The target is an Hpt domain-containing protein from Gammaproteobacteria, and the sequence used may be just one domain of it. The binder was a nanobody (VHH) of 113 residues. Residues are numbered sequentially along each chain, without an antibody numbering scheme.

Target sequence: MTELSPRAQVLQAQLLRRYLDSIPEKLTQLADAWAVVQASAWSADSLARLKTPVHRLAGSAGSYGLEEVGLAARTLDASLKVSGPTPEQQDEIEQQLETLLCALAVAQKKT

Starting nanobody: EVQLVESGGGVVQPGGSLRLSCVASRIGVILVHVAWYRQTPGNQRDWLATISFSGRTKYADSVKGRFTVSRDNAKNTVYLQMNSLRPEDTALYYCRDEVTDYWGQGTLVTVSS

This is the structural model for those sequences.
């Protein structure tokens, strides 16, 4: 990709700003979904509900230059393909979620 | 500007208990890794306890067995339960998000006979 037109540059900046402004909502969505995972003792339904916002982040964050968010989201997204995770898999998912939340919090602070 | 807000401090007799709370000042700021510190005049802030987002905890030896850190993610709140309080626990108590480096203003705990 070489250089965008002036109109395309303005549109890209507007989309990036809107994405960055949505980080608080994304953090809240992840926190709420995780609370349900914990409350339901890792039910399949709760894991599927957590996977949805994680998958969206995995597909989008890199396009906005949020590479750490994108990597953390892709890693967690892959781990959330399992149903009925073992205790070791649960530990991995918890660590990966914390990594994703940290990456989002850092991105939020920069905005 | 984002700040953390501590509450629950007060005056208590030795052997008593208090529960401190830590919240963010702005909606949408999620507490991730939260640590509690305390400070007496003329001294550095001393680390007391840390809790991760998933609820894993660590404690300083000086408070282990007496203090418990916990969290309620639905309320985006972190707590410090302080039991068997001693006069040397008298201090200004702060919470800090270890990821974002947001701090609170502190809440005063006084343990006096």
């Amino acid at each position: 990709m070489t250089e965008l037109s002036p109109r395309a540059q303005v549109l890209q900046a507007q989309l990036l700003r809107r994405y960055l402004d949505s980080i608080p909502e994304k953090l809240t969505q992840l926190a709420d979904a995780w609370a349900v995972v914990q409350a339901s003792a890792w039910s399949a339904d709760s894991l599927a509900r957590l996977k949805t916002p994680v998958h969206r982040l995995a597909g989008s964050a890199g396009s906005y230059g949020l590479e750490e968010v994108g990597l953390a989201a892709r890693t967690l997204d892959a781990s959330l393909k399992v149903s009925g995770p073992t205790p070791e898999q649960q530990d991995e998912i918890e660590q990966q979620l914390e990594t994703l939340l940290c990456a989002l919090a850092v991105a939020q602070k920069k905005t | 500007e984002v700040q953390l807000v501590e509450s629950g401090g007060g005056v208590v007799q030795p052997g008593g208990s208090l529960r401190l709370s830590c919240v963010a000042s702005r909606i949408g700021v999620i507490l991730v890794h939260v640590a509690w510190y305390r400070q007496t005049p003329g001294n550095q802030r001393d680390w007391l306890a840390t809790i991760s987002f998933s609820g894993r905890t660590k404690y300083a030896d000086s408070v282990k067995g007496r203090f418990t850190v916990s969290r309620d993610n639905a309320k985006n709140t972190v707590y410090l339960q302080m039991n068997s309080l001693r006069p040397e626990d008298t201090a200004l108590y702060y919470c800090r998000d270890e990821v974002t480096d947001y701090w609170g203003q502190g809440t005063l705990v006084t343990v006096s006979s």

The site lay on target helices, where nonpolar L27, A31, W34, L97, L101, C102 and A105 were bordered by acidic D91, E94 and E98 and by Q108 and K109. All structures and binding outcomes here were computed, and none was measured. Each variant was built on, and compared with, the best design so far, called the incumbent.

## Variant 1: G28E

The binder's G28, in CDR1, made a backbone hydrogen bond to target Q108. With glutamate there, the design ranked worse. It could not be placed reliably on the target, perhaps because the loop needed glycine's backbone freedom.

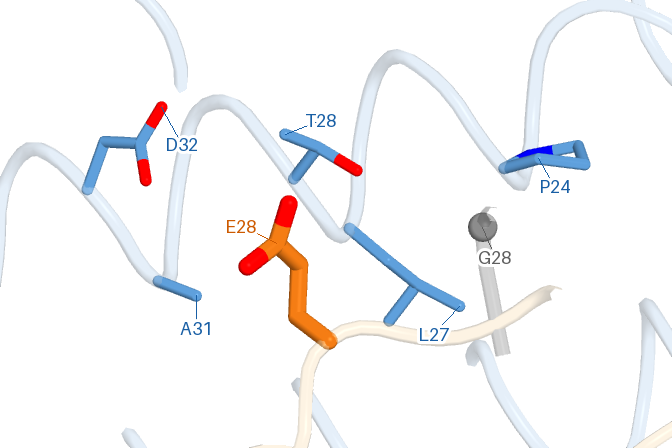
G28E overlaid on the earlier pose near target P24, L27, T28, A31 and D32, with the old side chain gray, the new one orange and target residues blue. Each close-up shows one of several predicted models, with close polar atoms joined by dashes; some don't hold up in repeat predictions, and the text doesn't count them.

## Variant 2: F53M

In CDR2, F53 rested against target A31, W34, L97, E98 and L101, and its backbone hydrogen-bonded to E98. Predicted affinity fell with methionine. No dependable binding position emerged, suggesting that a flexible chain was a poor substitute for a broad, rigid ring.

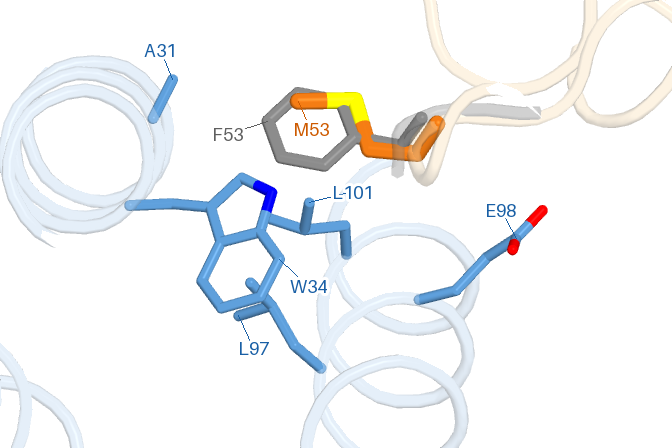
F53M with target A31, W34, L97, E98 and L101.

## Variant 3: V32I

V32 in CDR1, which touched target L101, was lengthened to isoleucine. The modelled interface improved, and this variant became the incumbent. I32 kept L101 and also reached target C102, so its extra carbon probably extended the nonpolar packing.

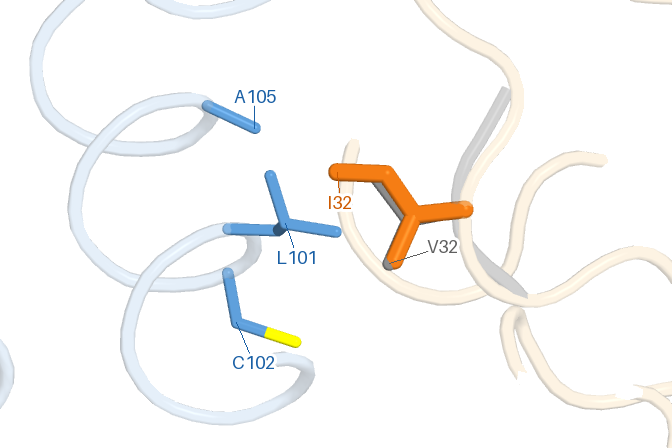
V32I beside target L101, C102 and A105.

## Variant 4: I30V/D101L

The binder's I30 (CDR1) lay against target L27 and A31, while its D101 (CDR3) only grazed target K109. The double substitution ranked worse. V30 retained both partners, the new leucine made no lasting contact, and binder R56 lost its salt bridge to target E94. Neither substitution was tested alone, so the cost could not be assigned.

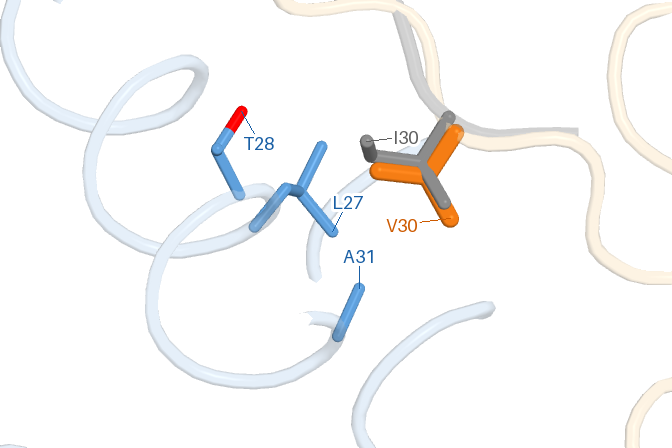
I30V near target L27, T28 and A31.

## Variant 5: I30N

Asparagine, similar in size but polar, replaced I30 against target L27 and A31. Predicted affinity fell sharply, and the binder's placement became uncertain. An amide would probably shed water here without gaining hydrogen-bond partners in return.

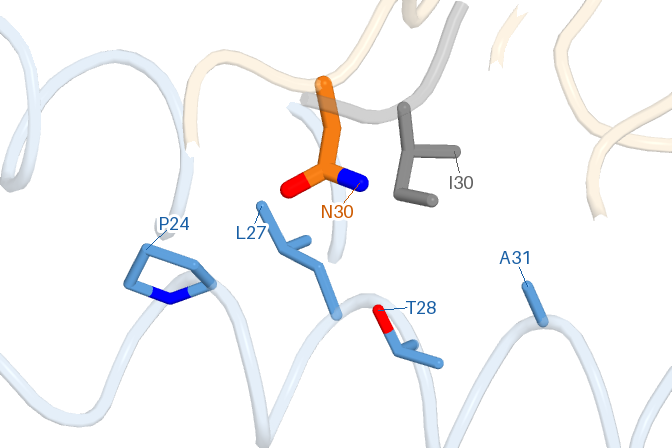
I30N with target P24, L27, T28 and A31.

## Variant 6: S52R

S52 in CDR2, by then only brushing target E98, became arginine. The ranking was essentially unchanged, and serine stayed. R52 lay along E98 and formed a salt bridge with it, but the cost of desolvating and immobilizing a long side chain may have cancelled the benefit.

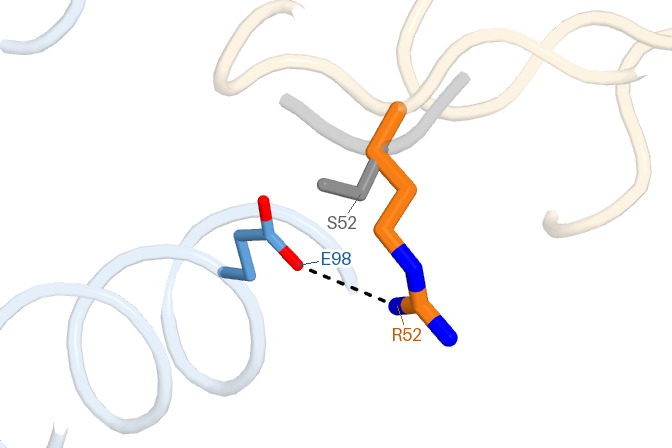
S52R next to target E98.

## Variant 7: G28N

Asparagine took the place of G28, the backbone partner of target Q108. The modelled interface deteriorated badly, leaving no trustworthy pose. Asparagine can often adopt glycine-like backbone angles, but apparently could not stand in for it here.

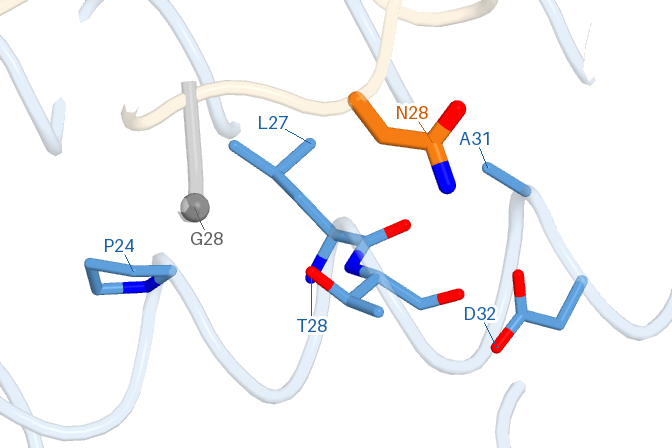
G28N overlaid on the earlier pose, near target P24, L27, T28, A31 and D32.

## Variant 8: I30L

I30, still against target L27 and A31, was exchanged for its isomer leucine. This ranked better and was carried forward. L30 held on to L27 and touched target L101 in place of A31. Branching farther from the backbone likely let it span the two target leucines.

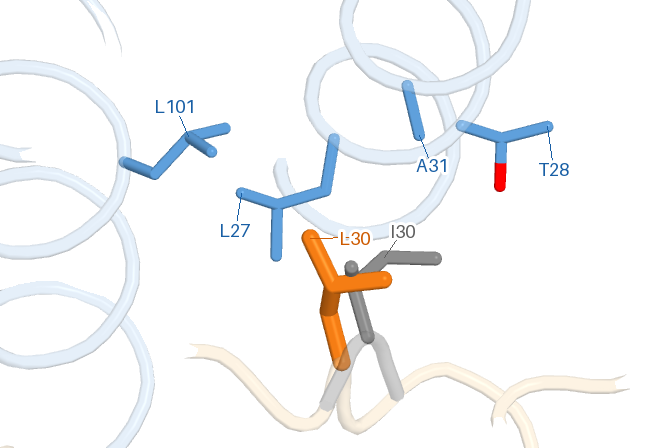
I30L among target L27, T28, A31 and L101.

## Variant 9: F53I

Isoleucine was tried at F53, whose ring met target A31, W34, L97 and L101 and whose backbone bonded to E98. A steep fall in predicted affinity followed.

I53 touched only E98 and L101. Binder I32 lost target E98 and C102, and binder H33 lost its hydrogen bond to E98, although R56 gained packing against E94. The shorter side chain seemed unable to reach across the patch or steady its neighbors.

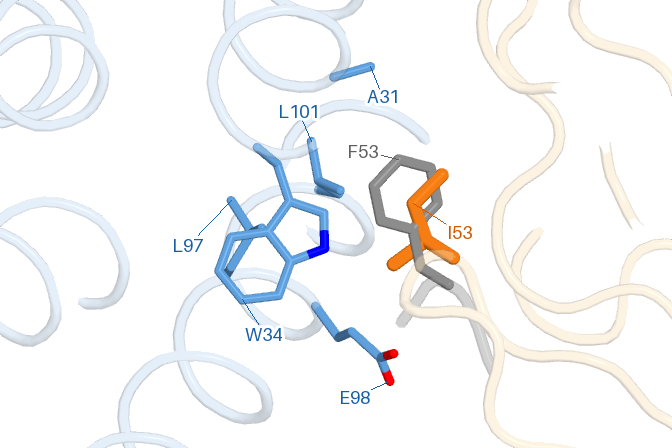
F53I with target A31, W34, L97, E98 and L101.

## Variant 10: F53V

The same ring, seated on target A31, W34, L97 and L101, was cut down to valine. The variant ranked far worse and had no reliable pose. Together with methionine and isoleucine, this suggested that hydrophobicity was insufficient without phenylalanine's size and flat shape.

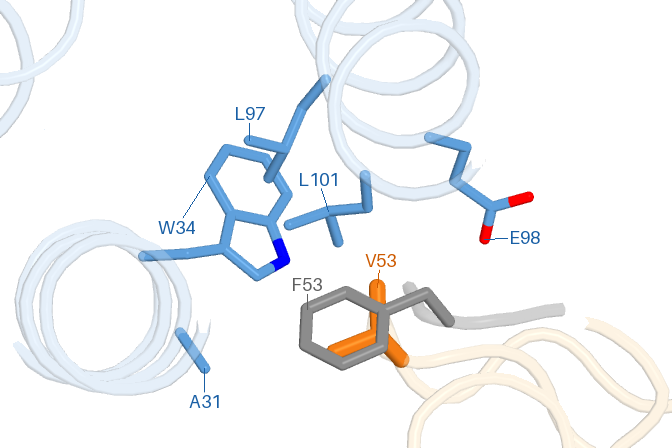
F53V facing target A31, W34, L97, E98 and L101.

## Variant 11: G28R

Arginine was introduced at G28, which hydrogen-bonded through its backbone to target Q108. Predicted affinity dropped heavily, and the binder found no convincing position. Since negative, neutral and positive side chains had all ranked below glycine, charge was an unlikely explanation.

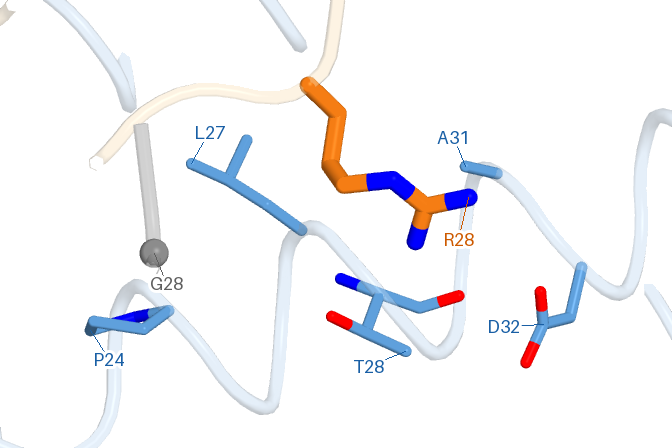
G28R overlaid on the earlier pose, near target P24, L27, T28, A31 and D32.

## Variant 12: Y102S

The binder's Y102, in CDR3, leaned on target K109 and was shortened to serine. Predicted affinity held about level, so the incumbent remained.

S102 had no persistent target contact. Elsewhere, binder F53 gained packing and S54 gained hydrogen bonds with target E98, while I32 lost touch with it. Either the tyrosine contributed little or these adjustments offset its loss.

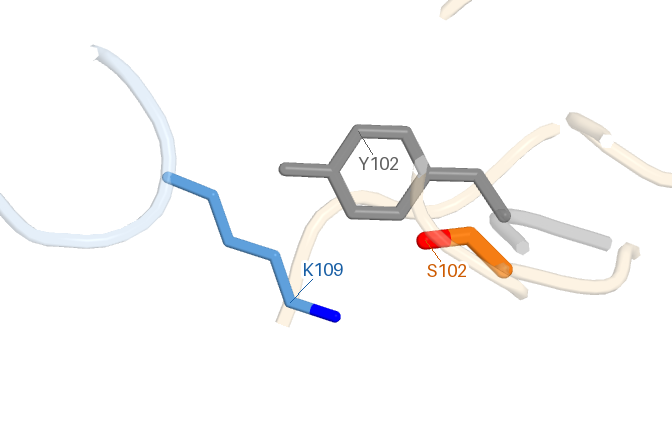
Y102S beside target K109.

## Variant 13: G28F

G28, with its backbone bond to target Q108, was changed to phenylalanine. The modelled interface deteriorated. F28 preserved that bond and added packing against target P24, but binder F53 lost target L97. Accommodating a side chain here may have disturbed the fit elsewhere by more than the new contact was worth.

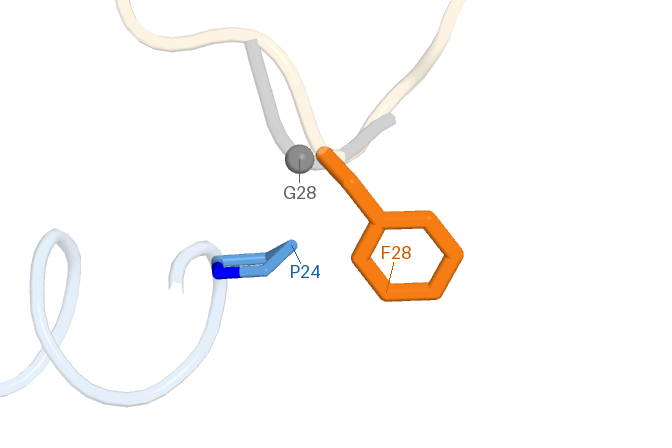
G28F next to target P24.

## Variant 14: H33R

H33 in CDR1, hydrogen-bonded to target E98, was replaced by arginine. Predicted affinity rose, making this the new incumbent.

R33 packed against E98 and formed a salt bridge with it, and binder S54 gained a hydrogen bond to target E94. A longer, reliably positive side chain plausibly suited this acidic stretch. Arginine at binder position 52 had bridged to the same glutamate without benefit, so placement seemed to matter as well as charge.

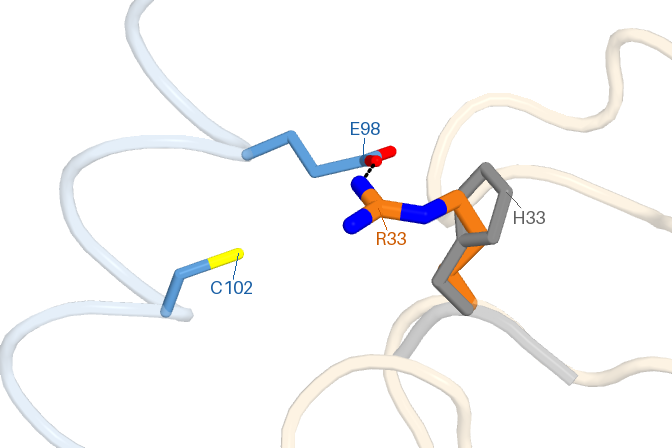
H33R with target E98 and C102.

## Variant 15: G28S

Serine added just a small side chain to G28, whose backbone bonded to target Q108. The design ranked much worse.

The binder shifted, and S28 had no stable target contact. Binder L30 and I32 both came off target L101, and I32 also left E98, which F53 now packed against. So large an effect from so small a residue suggested that the loop's conformation depended on glycine.

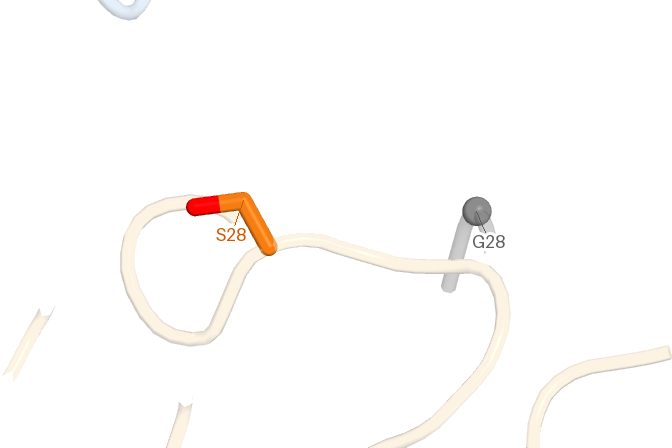
G28S with the old binder overlaid on the new pose, and no target residue close enough to be drawn.

## Variant 16: L30E

The binder's L30, at this stage touching target L27, A31 and L101, became glutamate. There was a large drop in predicted affinity, and no credible pose remained. Burying a carboxylate among nonpolar side chains was probably costly, echoing the result with asparagine.

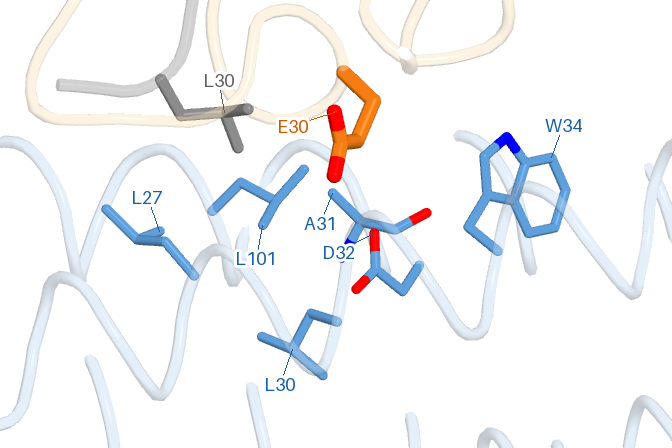
Binder substitution L30E overlaid on the earlier pose, near the target's L27, L30, A31, D32, W34 and L101.

## Variant 17: R33Y/S54V

Binder R33 packed against and formed a salt bridge with target E98. S54, in CDR2, touched and hydrogen-bonded to target E94, and its backbone bonded to target Q38. With both substituted, the modelled interface improved, and the pair was kept.

Y33 hydrogen-bonded to E98 and lay against both it and target C102. V54 packed against target W34, E94 and E98, with backbone bonds to Q38 and E98. Binder S52 and F53 also gained contact with E98, as did T100 with target K109, while L30 lost target A31 and I32 lost E98. Broader packing may have outweighed the lost salt bridge, but neither substitution could be credited alone.

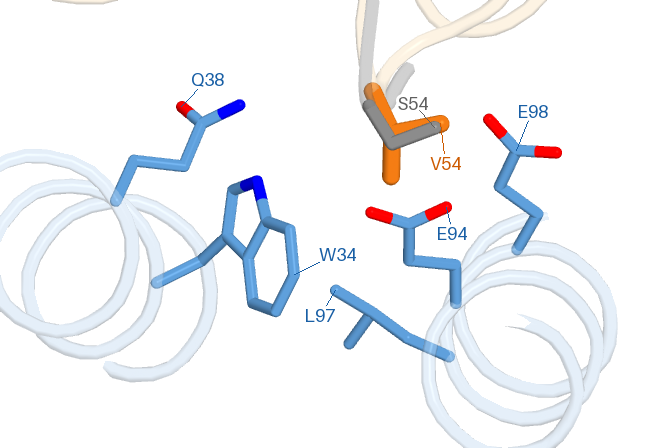
S54V among target W34, Q38, E94, L97 and E98.

## Variant 18: I32V

I32, against target L101 and C102, was returned to valine. The variant ranked about the same, and isoleucine stayed. V32 touched only L101. Binder Y33 now also covered C102, which might explain why the extra carbon mattered less than before.

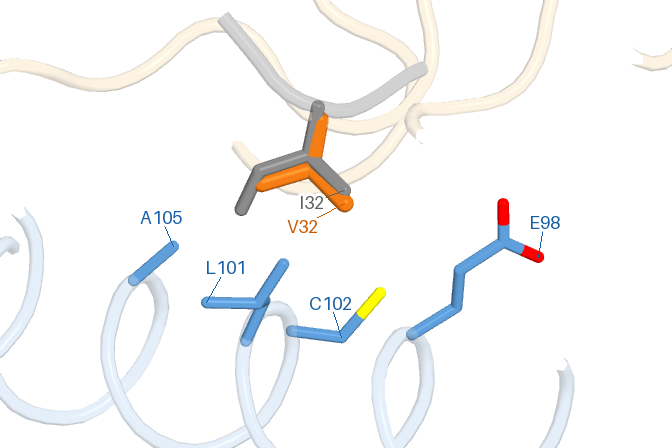
I32V near target E98, L101, C102 and A105.

## Variant 19: L30F

The binder's L30, between target L27 and L101, was enlarged to phenylalanine. The modelled interface deteriorated severely. F30 touched only L27, while binder I32 lost target C102 and Y33 lost its hydrogen bond and packing with target E98. The ring was probably too bulky and displaced the neighboring part of CDR1.

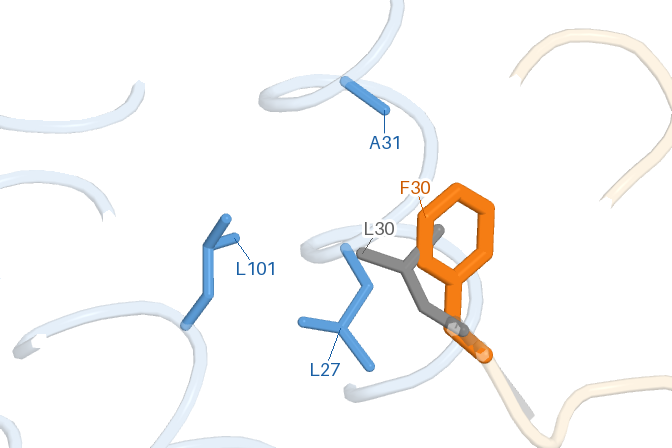
L30F with target L27, A31 and L101.

## The resulting design

The best design was variant 17, which differed from the start by I30L/V32I/H33Y/S54V. It ranked far better than the starting nanobody, and its interface was predicted with confidence.

Final sequence: EVQLVESGGGVVQPGGSLRLSCVASRIGVLLIYVAWYRQTPGNQRDWLATISFVGRTKYADSVKGRFTVSRDNAKNTVYLQMNSLRPEDTALYYCRDEVTDYWGQGTLVTVSS

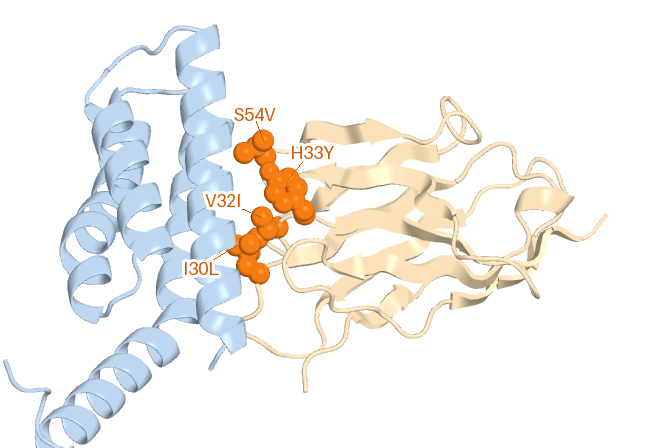
The whole final complex, with the target pale blue, the binder pale orange and side chains that differ from the start as orange spheres.

## What the target wants

The predictions favored closely fitted nonpolar side chains over the target's hydrophobic patch. Binder position 53 did best with phenylalanine, spanning target A31, W34, L97, E98 and L101, and every aliphatic replacement tried ranked lower. Position 30 preferred leucine between target L27 and L101, and disfavored asparagine, glutamate and the bulkier phenylalanine. At position 32, isoleucine helped initially, although valine served about equally in the final background.

The predictions also favored keeping glycine at binder position 28, with its backbone bonded to target Q108. Every side chain tried there, small or large, lowered predicted affinity.

Around target E98, the preferred arrangement combined hydrogen bonding with packing. Arginine outranked histidine at binder position 33, and tyrosine there together with valine at 54 ranked higher still. Binder R56 formed salt bridges with target D91 and E94, and CDR3 residues V99 and T100 met target C102 and K109, but none of these binder residues was varied. Binder positions 52 and 102 tolerated the substitutions tried. An added salt bridge or ring contact was no guarantee of higher predicted affinity, and changes that loosened the existing CDR1 and F53 packing on the hydrophobic patch were the main thing to avoid.